An aspartate, able to accept both hydrogen bonds and salt bridges, stands out from a helix of the target, an archaeal transcriptional regulator of the ArsR family. The site runs along this helix and onto the neighbouring strands, and the binder is a 92-residue helical miniprotein. All structures and binding outcomes here are computed, and none has been measured.

Target: MKMPEHVSKEIEMIGGIDKIIEKLPDESQISRQSQIYVALSSSLRLKILNLLSIQPLCVCVIQKITKTSPSKLSYHLSVLADNNLIEGNRDASWITYRLTDLGKKYVF

Starting binder: NEEGEAGGEAAEEAEERMMAEYAMRMFRENAEALERAVEEPSRENYREIEQLQLRIERNYEALELHGLADEFRPRYERLEAAFERVKRRFEQ

Every mutation is in the binder. Below, residues numbered 70 or higher are the target's, and the rest are the binder's. The starting design is the first lead.

## Trial 1: Positions 54 and 65

The L54A/L65F variant, modelled with the target, is seemingly a much weaker binder. In the lead's second helix, Leu54 rests on the target's Gly88 and Ile95, and Leu65 on Pro70 and Ser71. The variant has no reliable pose. Alanine may leave the strand surface uncovered, though phenylalanine could also contribute.

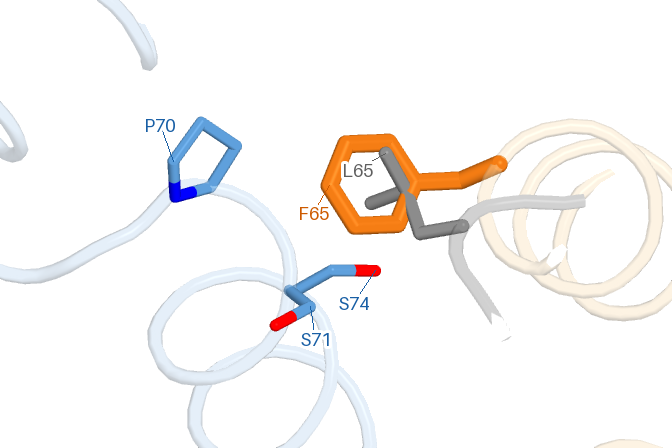
L65F near the target's Pro70, Ser71 and Ser74, with the old side chain gray, the new one orange and target residues blue. Throughout, dashed lines are the polar contacts of just the one model drawn; a bond that most other predictions lack is treated as absent in the text.

## Trial 2: Positions 54, 59 and 65

L54I/N59K/L65Y is predicted to bind better than the current lead. Ile54 and Tyr65 keep their predecessors' partners. Where Asn59 only grazed the target, the longer, positive Lys59 lies against Ser78 and forms a salt bridge with Asp82. That charge pair is a plausible source of the gain, though it is not tested alone. All three mutations are carried forward.

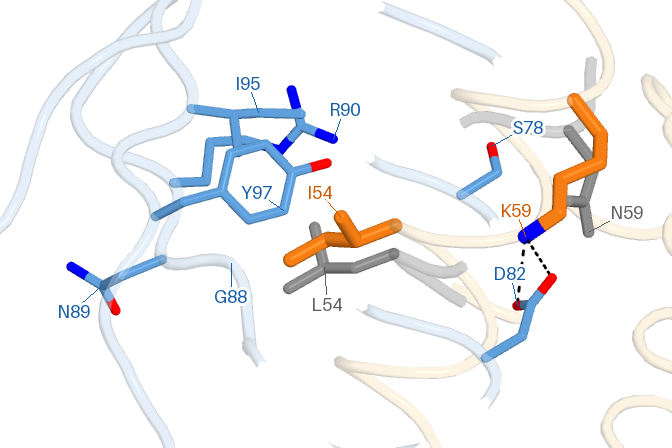
L54I and N59K with the target's Ser78, Asp82, Gly88 and Ile95.

## Trial 3: Positions 54, 58 and 59

After I54F/R58M/K59G, predicted affinity is far lower. Phe54 adds a contact with Tyr97. Met58 trades arginine's hydrogen bonds with Ser74 and Tyr97 for packing against Leu77, Ser78, Ala81 and Tyr97. Gly59 loses the Asp82 salt bridge and may loosen the helix, costs that the extra packing apparently cannot offset.

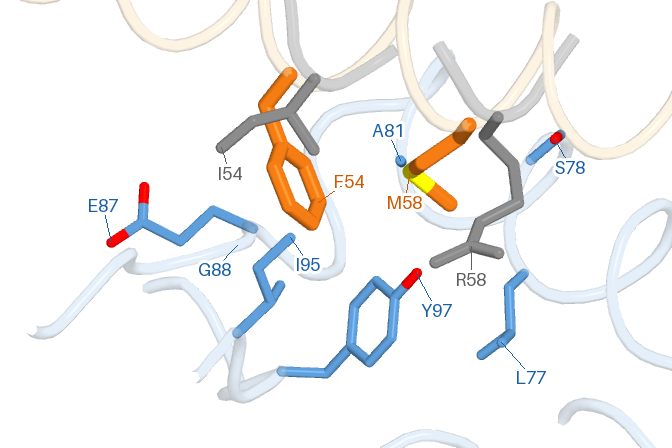
R58M and I54F with the target's Leu77, Ser78, Ile95 and Tyr97.

## Trial 4: Positions 22, 26 and 51

The modelled Y22S/M26W/Q51S variant appears to bind much more weakly, and cannot be placed with confidence. In the lead's first helix, Tyr22 covers Tyr75, Ser78 and Val79 and hydrogen-bonds to Asp82, which Met26 also touches. On the second helix, Gln51 hydrogen-bonds to the Gly88 backbone. The serines are probably too short for these jobs, and tryptophan may crowd Asp82.

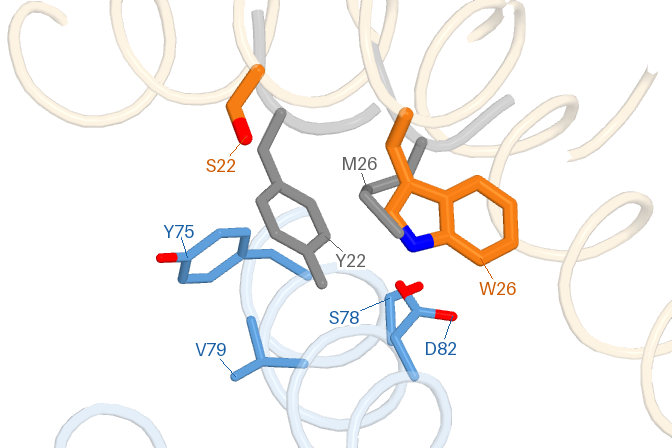
Y22S and M26W, laid onto the earlier design's pose, near the target's Tyr75, Val79 and Asp82.

## Trial 5: Positions 19, 22 and 65

M19L/Y22E/Y65E is expected to be a worse binder than the current lead. Leu19 keeps methionine's contacts with Lys72 and Tyr75. Glu22, however, retains only Tyr75, and its acidic side chain is a poor partner for Asp82. Glu65 merely brushes Pro70 and Ser71. Losing the two aromatic rings is a likely explanation.

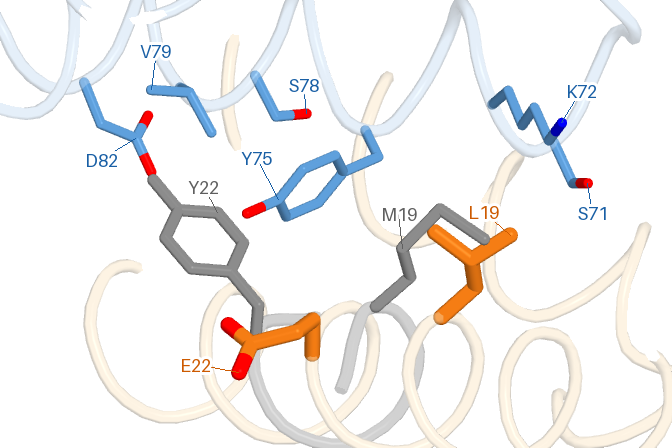
M19L and Y22E with the target's Lys72, Tyr75 and Asp82.

## Trial 6: Positions 54, 55 and 58

With I54V/R55E/R58F, computed affinity falls. Val54 keeps the same partners, while Phe58 exchanges hydrogen bonds for packing on Ser74, Leu77 and Ile95. Glu55 gains a hydrogen bond to Tyr97 but loses arginine's bonds to Asn84 and the Ala81 backbone. It also brings negative charge close to Asp82, probably causing repulsion.

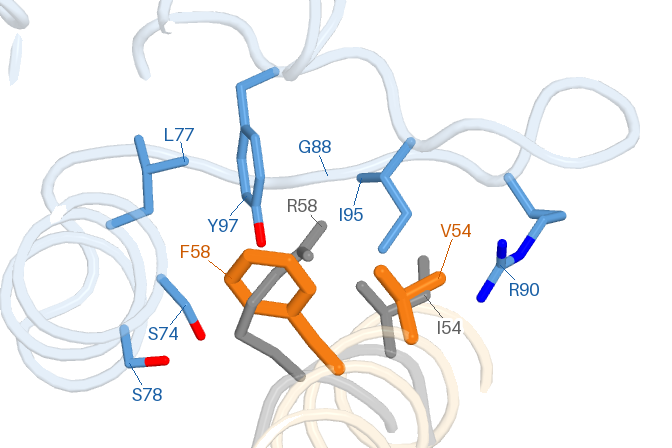
R58F and I54V with the target's Ser74, Leu77, Gly88 and Ile95.

## Trial 7: Positions 19, 26 and 58

In the model, M19F/M26N/R58M looks like a far weaker binder. Phe19 adds Ser71 to its partners, and Met58 again replaces hydrogen bonds with packing, here on Leu77, Ser78 and Tyr97. The shorter Asn26 scarcely reaches Asp82. These contacts do not readily explain so large a drop.

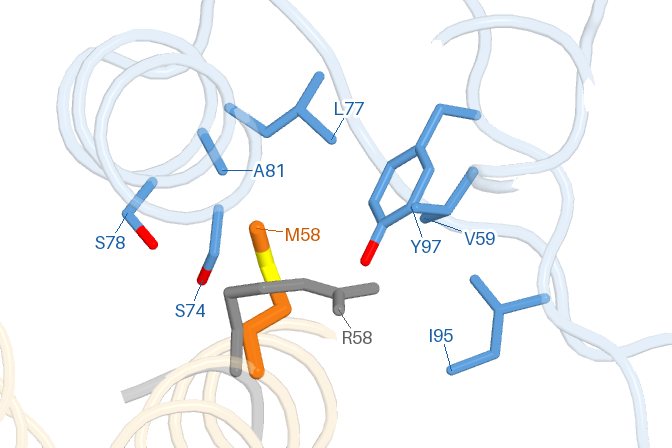
R58M with the target's Ser74, Leu77, Ser78 and Tyr97.

## Trial 8: Positions 18, 57 and 58

M18R/E57V/R58Q is predicted to bind far worse than the current lead. Arg18 abandons methionine's contact with Tyr75, and Val57 cannot form glutamate's salt bridge to Arg90. Gln58 keeps the Tyr97 hydrogen bond but lets go of Ser74. With nothing gained in return, these losses probably add up.

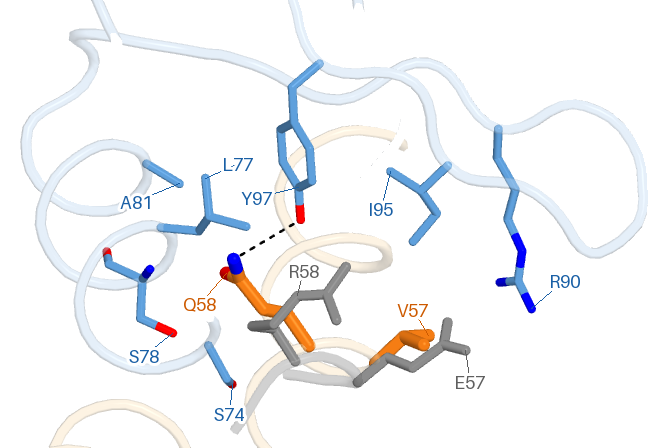
R58Q and E57V with the target's Ser74, Arg90 and Tyr97.

## Trial 9: Positions 22, 51 and 54

After Y22S/Q51T/I54Q, expected affinity drops sharply, and no dependable pose emerges. The mutations remove the ring that covers Tyr75, shorten the side chain that reaches the Gly88 backbone, and put a polar group where isoleucine meets Ile95. This may weaken the hold on the target's helix and strands at once.

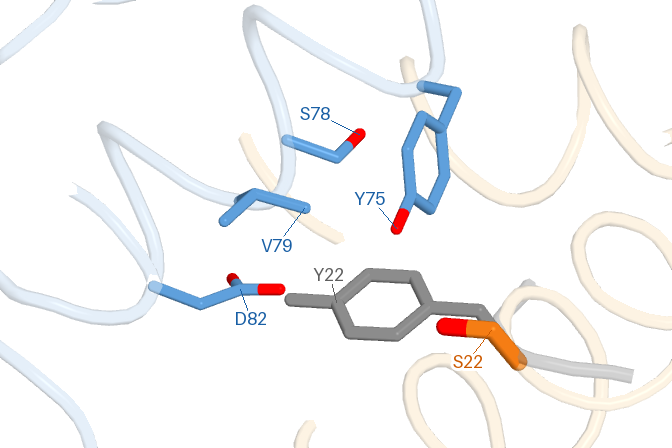
Y22S, laid onto the earlier design's pose, beside the target's Tyr75, Ser78, Val79 and Asp82.

## Trial 10: Positions 22 and 65

The modelled Y22V/Y65M variant is seemingly a much weaker binder. Val22 touches only Tyr75 and has no hydroxyl to offer Asp82, while Met65 keeps Pro70 but loses Ser71. Met26 picks up Ser78 and Val79, apparently without compensating. Hydrophobicity alone seems not to replace the tyrosines.

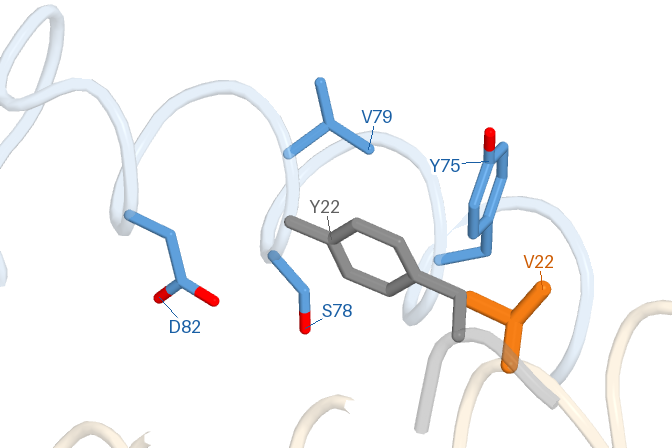
Y22V with the target's Tyr75, Ser78, Val79 and Asp82.

## Trial 11: Positions 28 and 58

R28P/R58M is predicted to be a better binder than the current lead. Position 28, in the first helix, makes no lasting target contact before or after. Met58 gives up arginine's hydrogen bonds and settles on Leu77 and Ser78, where a flexible nonpolar chain plausibly fits well. Lys59 now hydrogen-bonds to Ser78.

The earlier losses with R58M may therefore stem from its companion mutations, although an indirect benefit from Pro28 cannot be excluded. Both mutations join the lead.

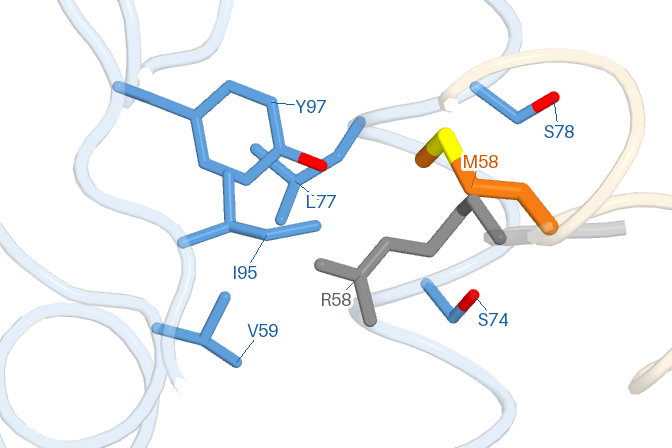
R58M with the target's Ser74, Leu77, Ser78 and Tyr97.

## Trial 12: Positions 3, 15 and 22

Following E3V/E15D/Y22I, predicted affinity is far lower, and the pose becomes uncertain. Glu3 has no steady partner in the lead, but Glu15 forms a salt bridge with Lys72 that the shorter aspartate may struggle to keep. Isoleucine at 22 lacks both the ring and the hydroxyl of tyrosine.

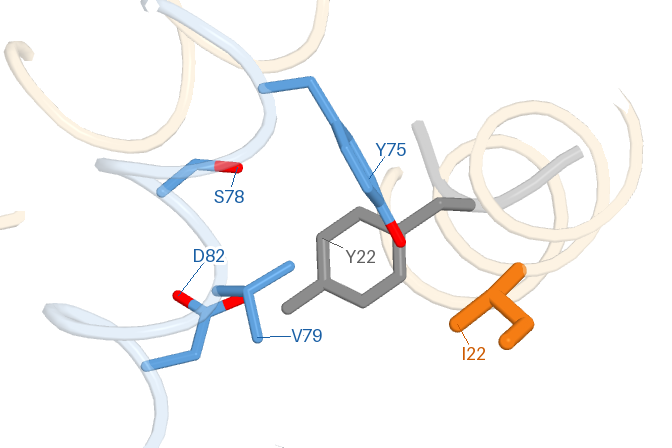
Y22I near the target's Tyr75, Ser78, Val79 and Asp82.

## Trial 13: Positions 30 and 43

Modelled in complex, N30S/R43E appears to bind more weakly. Residue 30 only skims Asp82 in either form, and residue 43 stays clear of the target. Elsewhere, Met18 leaves Tyr75, and Met26 and Arg55 stop packing on Asp82, while Ile54 and Met58 gain contacts. The mutated residues' own contacts do not explain the loss.

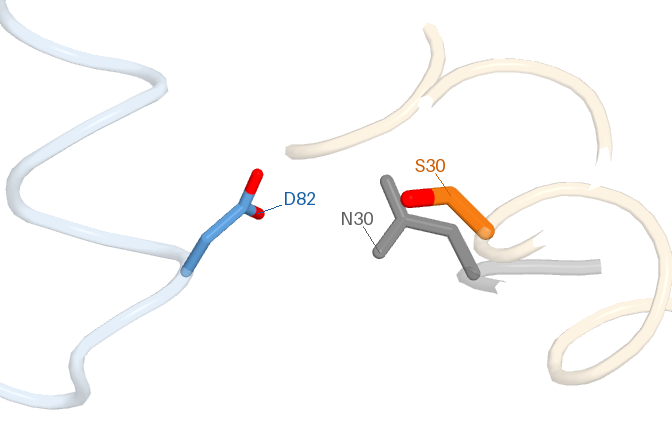
N30S beside the target's Asp82.

## Trial 14: Positions 4, 47 and 50

G4A/R47H/E50K is expected to bind better than the current lead. His47 replaces arginine's salt bridge to Glu87 with a hydrogen bond, and Asn30 now hydrogen-bonds to Asp82. Positions 4 and 50 have no steady target contact before or after. Alanine may stabilize the first helix, and Lys50 may favor the acidic Glu87 from a distance, but the cause is unresolved. All three are kept.

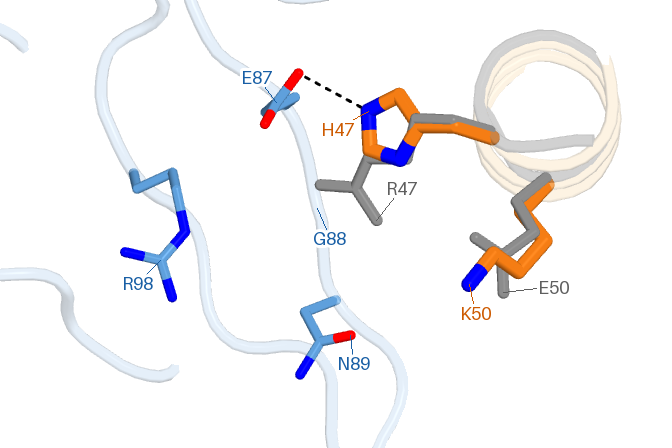
R47H and E50K near the target's Glu87, Gly88 and Asn89.

## Trial 15: Positions 22, 54 and 57

After Y22Q/I54P/E57L, computed affinity falls steeply, with no convincing pose. Glutamine lacks the aromatic face that meets Tyr75, proline may distort the second helix where it meets Gly88 and Ile95, and leucine cannot pair with the charge of Arg90. Any of these could contribute.

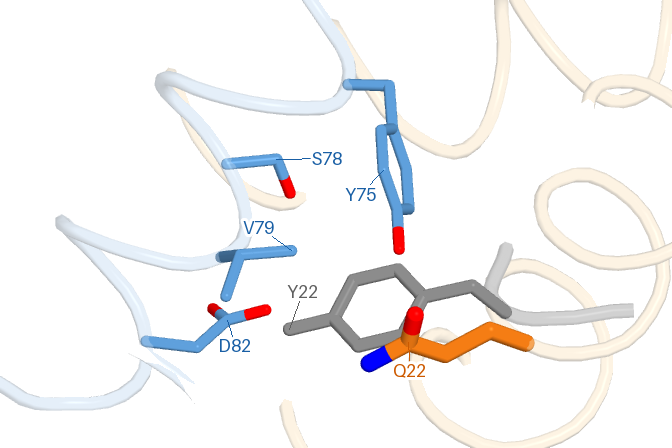
Y22Q, laid onto the earlier design's pose, near the target's Tyr75, Val79 and Asp82.

## Trial 16: Positions 55 and 65

The modelled R55I/Y65G variant is seemingly a weaker binder. Ile55 still touches Ala81 but loses the hydrogen bond to its backbone and the contact with Asp82. Gly65 has no side chain to meet Ser71. Lys59 also loses its bond to Ser78, so the cost is probably shared.

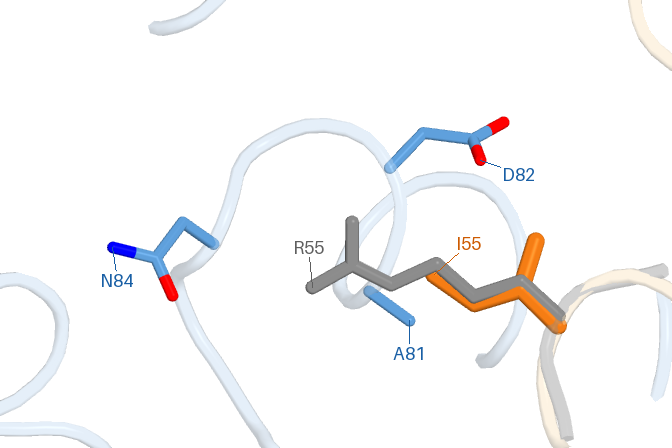
R55I with the target's Ala81, Asp82 and Asn84.

## What this target wants

The best design comes from trial 14. It carries G4A/R28P/R47H/E50K/L54I/R58M/N59K/L65Y and is predicted to bind far better than the start, with a confidently modelled interface.

Final binder: NEEAEAGGEAAEEAEERMMAEYAMRMFPENAEALERAVEEPSRENYHEIKQLQIRIEMKYEALEYHGLADEFRPRYERLEAAFERVKRRFEQ

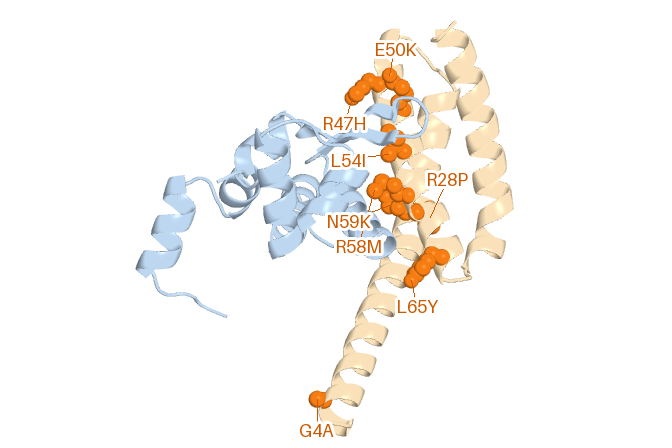
The final complex, with the target pale blue, the binder pale orange and side chains that differ from the start as orange spheres.

Since mutations come in groups, preferences at single positions are inferences. Along the target's helix, the predictions favor Tyr22, whose ring covers Tyr75 and Val79 while its hydroxyl meets Asp82. Every variant replacing it fares worse. Methionines at 18, 19 and 26 pack around it, Met58 covers Leu77 and Ser78, and Tyr65 rests on Ser71.

On the strands, the predictions favor a medium-sized aliphatic residue at 54, isoleucine or leucine, against Gly88 and Ile95. Hydrogen-bonding side chains suit 47 and 51, which meet Glu87 and the Gly88 backbone.

They also favor complementary charge: Arg55 and Lys59 near Asp82, supported by Asn30, with Glu15 facing Lys72 and Glu57 facing Arg90. They disfavor acidic residues near Asp82, glycine or proline at contact positions in the second helix, and side chains too short to reach these partners.